Engineer: The target is thioredoxin from Eubacteriales: MIEEIKNSEEFENEIKSNAIVFADFYATWCMPCKMMSGIIDEIAKEHQEVKFIKIDVDQNTELAIKYNVMSIPTMIIFKNGNTSKTFIGVTDKSEIIAEF

The starting minibinder is: NEEEYKYILFLNGYYESLEFLRKNKGEEAAEEFLEVMKGFDGDKEGYREAREKMKEFVKEVFA

This is the structural model for those sequences.
Amino acid sequence: MIEEIKNSEEFENEIKSNAIVFADFYATWCMPCKMMSGIIDEIAKEHQEVKFIKIDVDQNTELAIKYNVMSIPTMIIFKNGNTSKTFIGVTDKSEIIAEF
Amino acid sequence: NEEEYKYILFLNGYYESLEFLRKNKGEEAAEEFLEVMKGFDGDKEGYREAREKMKEFVKEVFA
């Protein structure tokens, strides 16, 4: 299950509490985001060592701006609280897994 | 400002979604999207209404 982030405090708590976090910045009007969501669900089932979160940029606009999200979907992998890799647009499952 | 950010992000996403439909669902789906979104001419004043229409279209396509 991929956790919906409701505010910046929840986001920071997840980044700090988990060794590997996969964050999906999306919007409900974004069609490529829907395709990517299916791929992310598959990855999440296979990689329990990764905490998956999703952030609606319309509901969390300051957070999206902080991370310079200028196109969606944008996905960011955090390791031990630090940004490790950023993916922009629909991205193959294998490319994402390689960065865990 | 946040409203300017949301407008620009939506505008880019509108054109990206049109291209996505053409590539993945075909020209008929893209034409249906354009019909639903008619009235939106890329202006800042109309983007919130267009955003709501686009949300509904996405729900139907991915339902």
């Amino acid at each position: 299950m991929i956790e919906e982030i409701k505010n910046s405090e929840e986001f920071e708590n997840e980044i700090k509490s988990n060794a590997i976090v996969f964050a999906d910045f999306y919007a409900t009007w974004c069609m490529p985001c829907k395709m990517m969501s299916g791929i992310i669900d598959e990855i999440a089932k296979e990689h329990q060592e990764v905490k998956f979160i999703k952030i609606d940029v319309d509901q969390n606009t300051e957070l999206a701006i902080k991370y310079n999200v200028m196109s969606i979907p944008t996905m960011i992998i955090f390791k031990n609280g630090n940004t490790s890799k950023t993916f922009i647009g629909v991205t193959d499952k294998s490319e994402i897994i390689a960065e865990f | 400002n946040e409203e300017e950010y949301k407008y620009i992000l939506f505008l880019n996403g509108y054109y990206e979604s049109l291209e996505f439909l053409r590539k993945n669902k075909g020209e008929e789906a893209a034409e249906e999207f354009l019909e639903v979104m008619k009235g939106f001419d890329g202006d800042k004043e109309g983007y919130r209404e267009a955003r709501e229409k686009m949300k509904e279209f996405v729900k139907e396509v991915f339902a």

Where do they meet?

Analyst: Binder helix 1 runs along target Trp29, Met31 and a stretch from Val57 to Ile72, while helix 3 meets target Trp29, Met31, Lys34 and Asp58. All structures and outcomes here are computed predictions, untested by experiment.

Engineer: Binder Met54, in helix 3, rests against target Trp29. Where does Met54Tyr land relative to the starting design?

Analyst: Far below it in predicted binding. The variant has no reliable placement on the target, so I can only infer that the bulky ring fits poorly where flexible methionine sits.

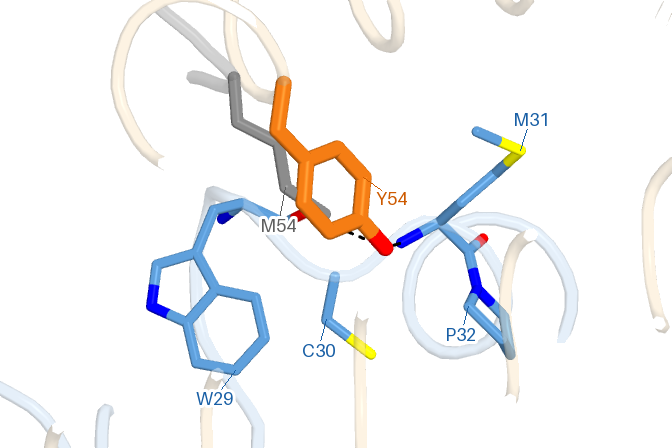
Met54Tyr near target Trp29 and Met31, with the old side chain gray, the new one orange and target residues blue. Dashes in these pictures mark polar contacts in a single prediction; the discussion ignores those that don't recur across predictions.

Engineer: Binder Tyr5, in helix 1, contacts target Thr61, Ala64 and Ile65 and hydrogen-bonds to the Val69 backbone. How would you categorise Tyr5Met?

Analyst: Affinity-neutral, as modelled. Methionine loses that bond but touches target Thr61, Ile65 and Met70. Nonpolar contact may be enough here.

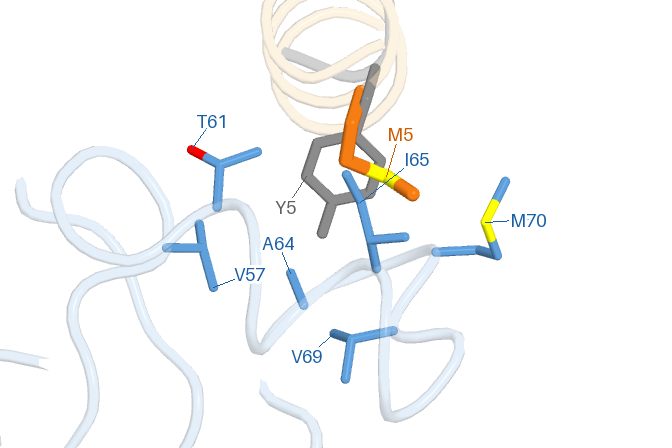
Tyr5Met beside target Thr61, Ile65, Val69 and Met70.

Engineer: Back at binder Met54, against target Trp29, what does Met54Ile do to affinity?

Analyst: Predicted affinity drops sharply. Isoleucine still touches Trp29, so the contacts don't explain it. Taken with the tyrosine result, this suggests a need for methionine's unbranched, flexible shape.

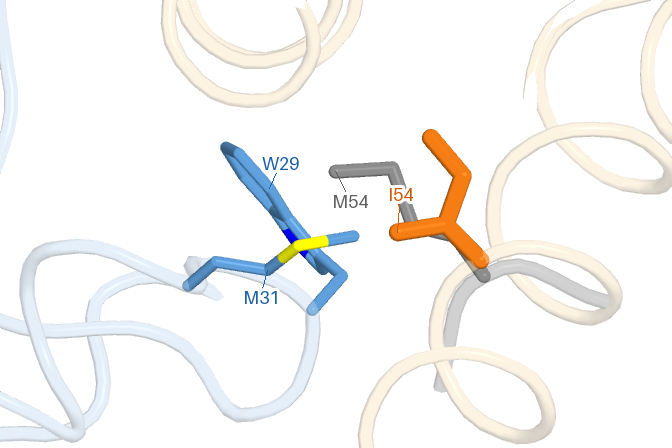
Met54Ile beside target Trp29 and Met31.

Engineer: Binder Val58, in helix 3, touches target Trp29, Met31 and Lys34. Would Val58Thr make a stronger or weaker binder?

Analyst: Neither; the prediction is comparable. Threonine keeps those contacts and hydrogen-bonds to the target Trp29 backbone. It is about valine's size, and the bond may only repay the cost of taking its hydroxyl out of water.

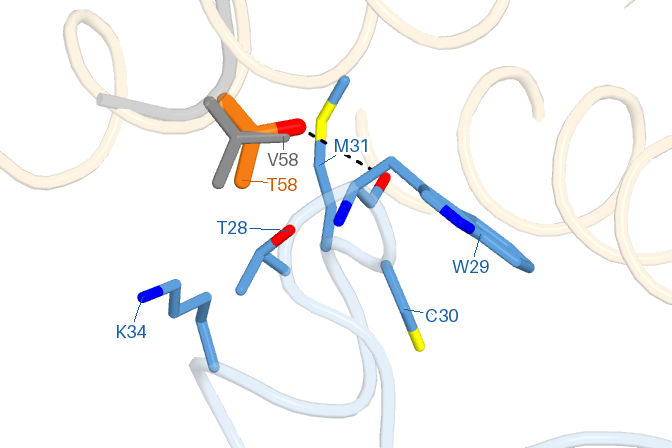
Val58Thr beside target Trp29, Met31 and Lys34.

Engineer: Binder Gly13, in helix 1, just grazes target Trp29. Where does Gly13Val land against the working design?

Analyst: On par in the prediction. Valine reaches target Trp29, Cys30 and Ile72, but binder Lys6 loses its hold on target Asp58, perhaps cancelling the gain.

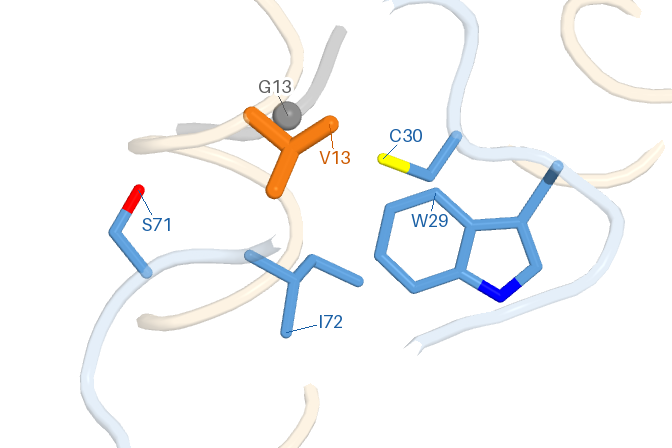
Gly13Val beside target Trp29, Cys30 and Ile72.

Engineer: How would you categorise Val58Ala, which shrinks the binder side chain facing target Trp29, Met31 and Lys34?

Analyst: Predicted to be affinity-neutral. Alanine keeps Met31 and Lys34 but loses Trp29, while binder Asn24 and Phe62 pick up target Met35. A smaller residue seems to be accommodated.

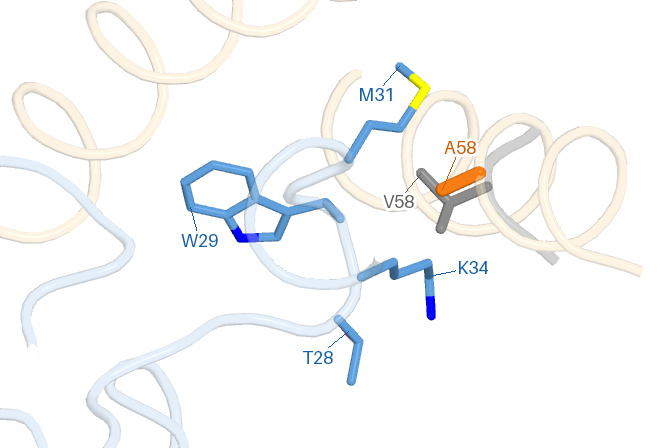
Val58Ala near target Trp29, Met31 and Lys34.

Engineer: And the effect of Val58Tyr, which puts a ring against those same target residues?

Analyst: Computed affinity decreases greatly, although tyrosine touches target Trp29, Cys30 and Met31 and hydrogen-bonds to the Trp29 and Met31 backbones. The contact with target Lys34 goes. Since alanine and threonine are tolerated, the ring is probably too large.

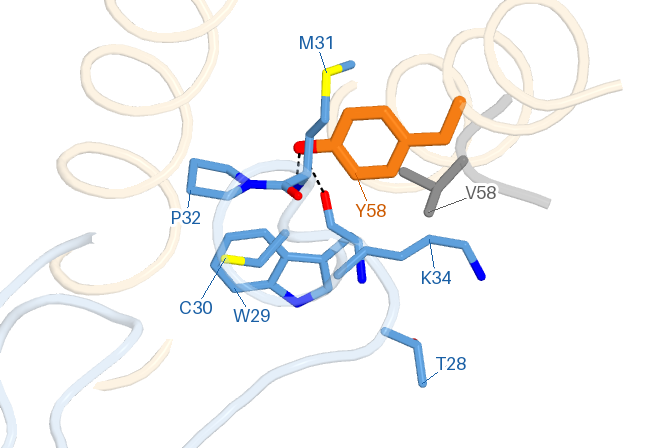
Val58Tyr beside target Trp29, Cys30, Met31 and Lys34.

Engineer: Binder Phe10, in helix 1, lies against target Trp29. Is Phe10Gly stronger or weaker?

Analyst: Much weaker, by prediction, and the bound arrangement becomes uncertain. Glycine removes an aromatic partner for the tryptophan and may also loosen the helix.

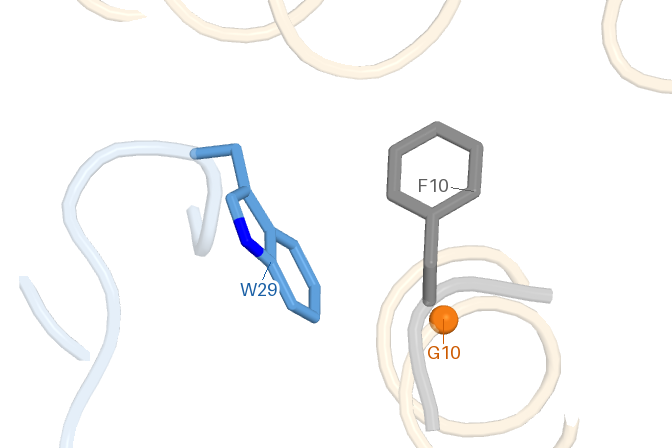
Phe10Gly near target Trp29.

Engineer: Binder Ile8, in helix 1, makes no lasting contact with the target. Where does Ile8Arg land?

Analyst: Above the working design in predicted binding, so it is carried forward. Arginine makes no lasting contact either, and binder Leu9 loses target Met70, so the contacts don't explain the gain. A charged, helix-friendly residue may simply suit this spot better.

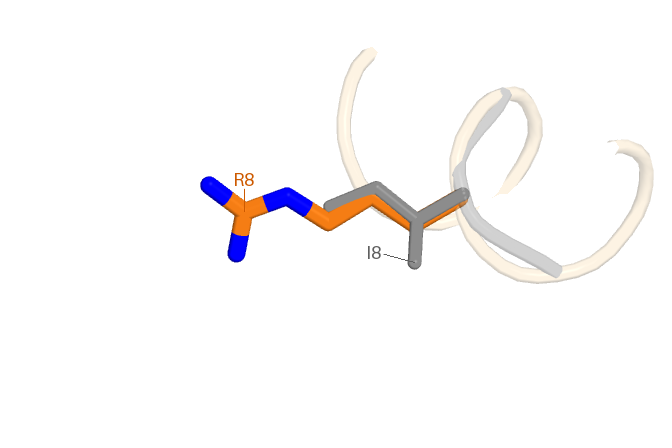
Ile8Arg, with no target residue close enough to draw.

Engineer: Binder Arg51, in helix 3, touches target Trp29 and forms a salt bridge with Asp58. Which category does Arg51Lys fall into?

Analyst: Affinity-neutral in the model, compared with the Ile8Arg working design. Lysine keeps both interactions, suggesting that either long, positive side chain serves.

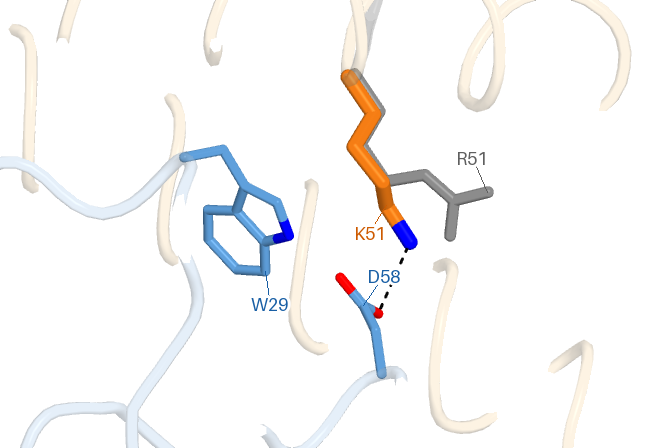
Arg51Lys beside target Trp29 and Asp58.

Engineer: Binder Glu2, in helix 1, touches target Thr61 and sits near the like charge of target Glu62. How does Glu2Lys affect affinity?

Analyst: No discernible effect is predicted. Lysine keeps Thr61 and forms a salt bridge with Glu62, but near the chain's end, mobility and water may make that pairing worth little.

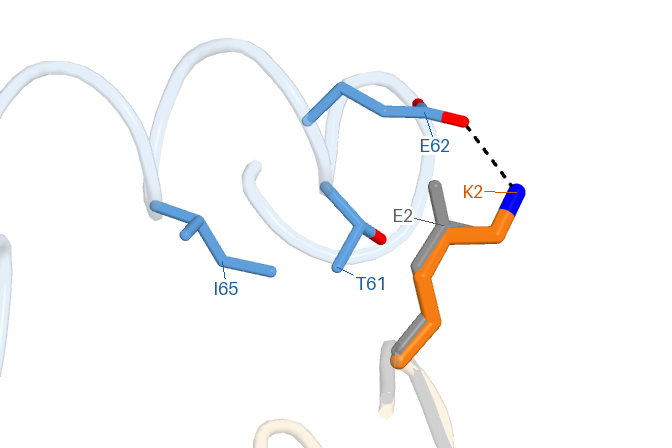
Glu2Lys beside target Thr61, Glu62 and Ile65.

Engineer: Binder Leu9, in helix 1, nestles among target Trp29, Val57, Ser71 and Ile72. Stronger or weaker with Leu9Lys?

Analyst: Weaker, as computed. Lysine touches target Trp29, Met70 and Ser71 and hydrogen-bonds to the Met70 backbone, but loses Val57 and Ile72. That nonpolar patch probably suits a charge poorly.

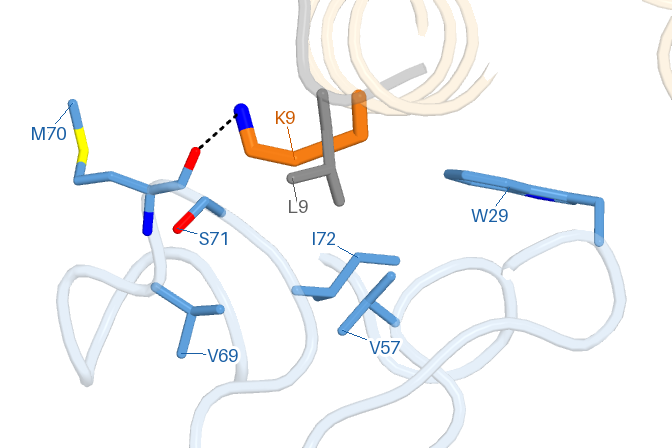
Leu9Lys among target Trp29, Val57, Met70 and Ile72.

Engineer: Binder Ala63, in the terminal loop, has no persistent target contact. Where does the Ala63Pro step land?

Analyst: Above the working design in the prediction, so Ala63Pro joins Ile8Arg. Proline has no persistent contact either, though binder Ser17 gains a hydrogen bond to the target Met31 backbone. That bond also appears with the neutral Tyr5Met, so it is a doubtful explanation. Proline may instead restrain the binder's tail.

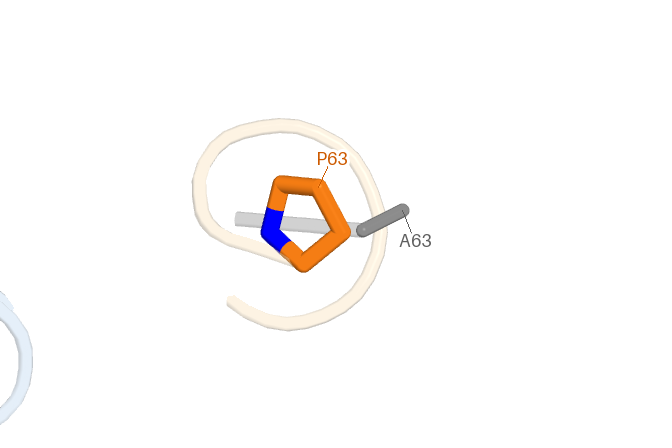
Ala63Pro, with no target residue near enough to show.

Engineer: How would you categorise Phe10Ala, at the binder ring lying against target Trp29?

Analyst: Affinity-reducing, as modelled against the new working design. Alanine hardly reaches Trp29, and binder Lys6 and Ser17 lose their hydrogen bonds to the target. Alanine favors helices, so its shortfall alongside glycine's suggests that the ring itself matters.

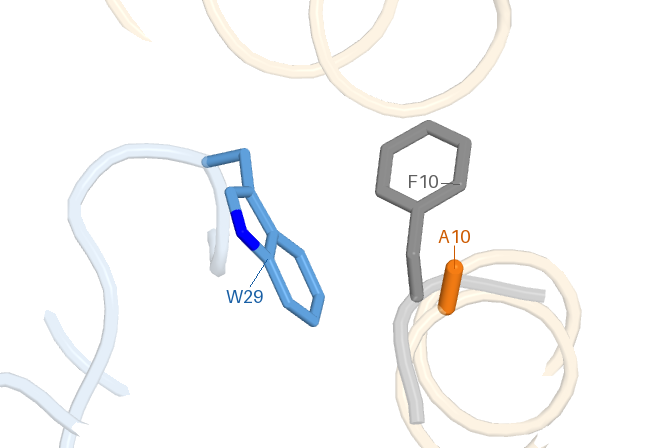
Phe10Ala near target Trp29.

Engineer: Binder Tyr5 still meets target Thr61, Ala64, Ile65 and the Val69 backbone. What is the effect of Tyr5Asp?

Analyst: Predicted affinity decreases. Aspartate retains only Ile65, and binder Leu9 loses target Trp29. A short, charged side chain probably covers this largely nonpolar surface poorly.

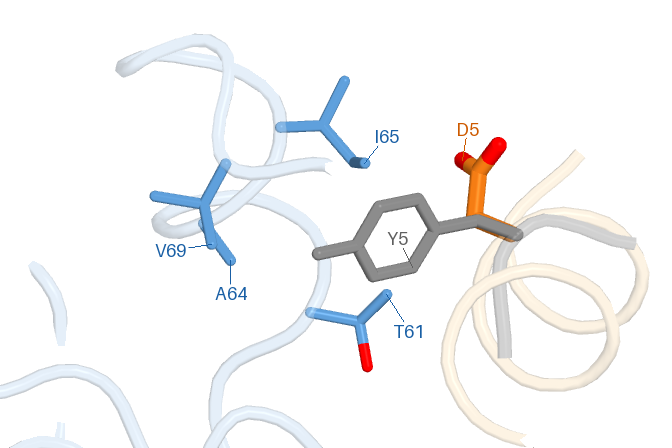
Tyr5Asp near target Thr61, Ala64, Ile65 and Val69.

Engineer: Would Tyr5Val, facing that same target patch, be stronger or weaker?

Analyst: Neither; expected binding is comparable. Valine touches target Thr61 and Ile65 without the backbone bond. Binder Leu9 loses target Trp29 here too, so that loss alone is unlikely to explain the aspartate result. Nonpolar coverage better fits all the variants at this position.

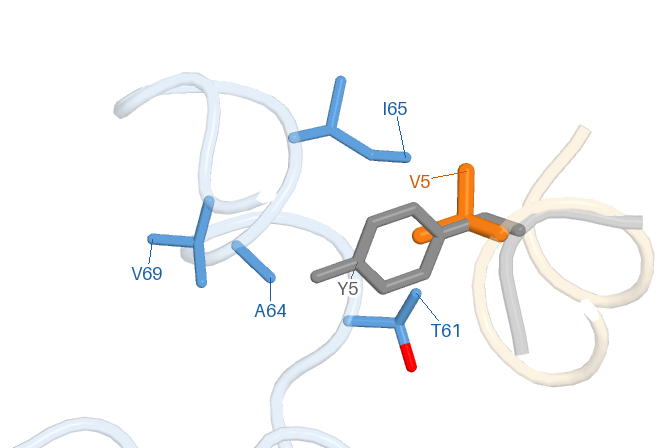
Tyr5Val near target Thr61, Ala64, Ile65 and Val69.

Engineer: Binder Glu16, in helix 1, only brushes target Ser71 and Ile72. Where does Glu16Leu land?

Analyst: On par with the working design, as computed. Leucine skims target Pro32 and Ser71, and binder Asn12 gains a hydrogen bond to that serine. The position seems too peripheral for this mutation to matter.

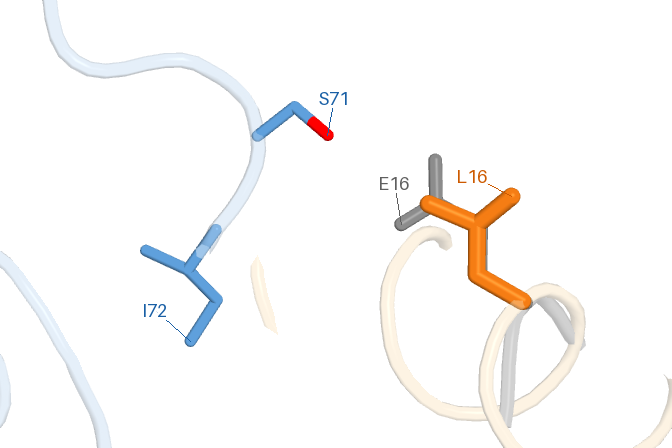
Glu16Leu near target Ser71 and Ile72.

Engineer: Binder Phe62, in the terminal loop, leans on target Met31 and Lys34. Which category fits Phe62Gln?

Analyst: Affinity-neutral, by prediction. Glutamine scarcely reaches Met31, but the backbones of binder Val58 and Val61 gain hydrogen bonds to target Lys34, which may compensate.

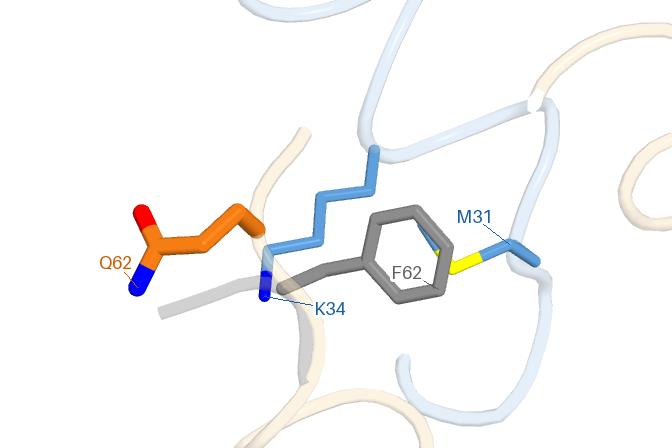
Phe62Gln near target Met31 and Lys34.

Engineer: Which design comes out best overall?

Analyst: Ile8Arg/Ala63Pro, with a confidently modelled interface and far better predicted binding than the start: NEEEYKYRLFLNGYYESLEFLRKNKGEEAAEEFLEVMKGFDGDKEGYREAREKMKEFVKEVFP

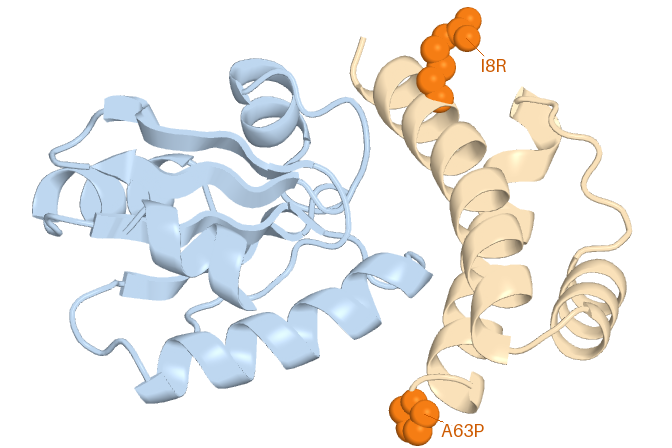
The final complex, with the target pale blue, the binder pale orange and the Ile8Arg/Ala63Pro side chains as orange spheres.

Engineer: So what does this target want from a binder?

Analyst: The predictions favor a close nonpolar fit around target Trp29, with an aromatic ring at binder position 10, flexible methionine at 54 and leucine at 9. Binder position 58 suits a small residue, and position 5 accepts tyrosine, methionine or valine against target Thr61 and Ile65. Arginine or lysine at binder position 51 pairs with target Asp58. Binder Phe20, Leu21, Phe33 and Phe57 cover target Met31, though no step tests them.

The predictions also favor arginine at binder position 8 and proline at 63, neither in steady contact with the target. They disfavor lysine at 9, aspartate at 5, removing the ring at 10, tyrosine or isoleucine at 54, and tyrosine at 58. An added hydrogen bond or salt bridge is no guarantee of better predicted binding.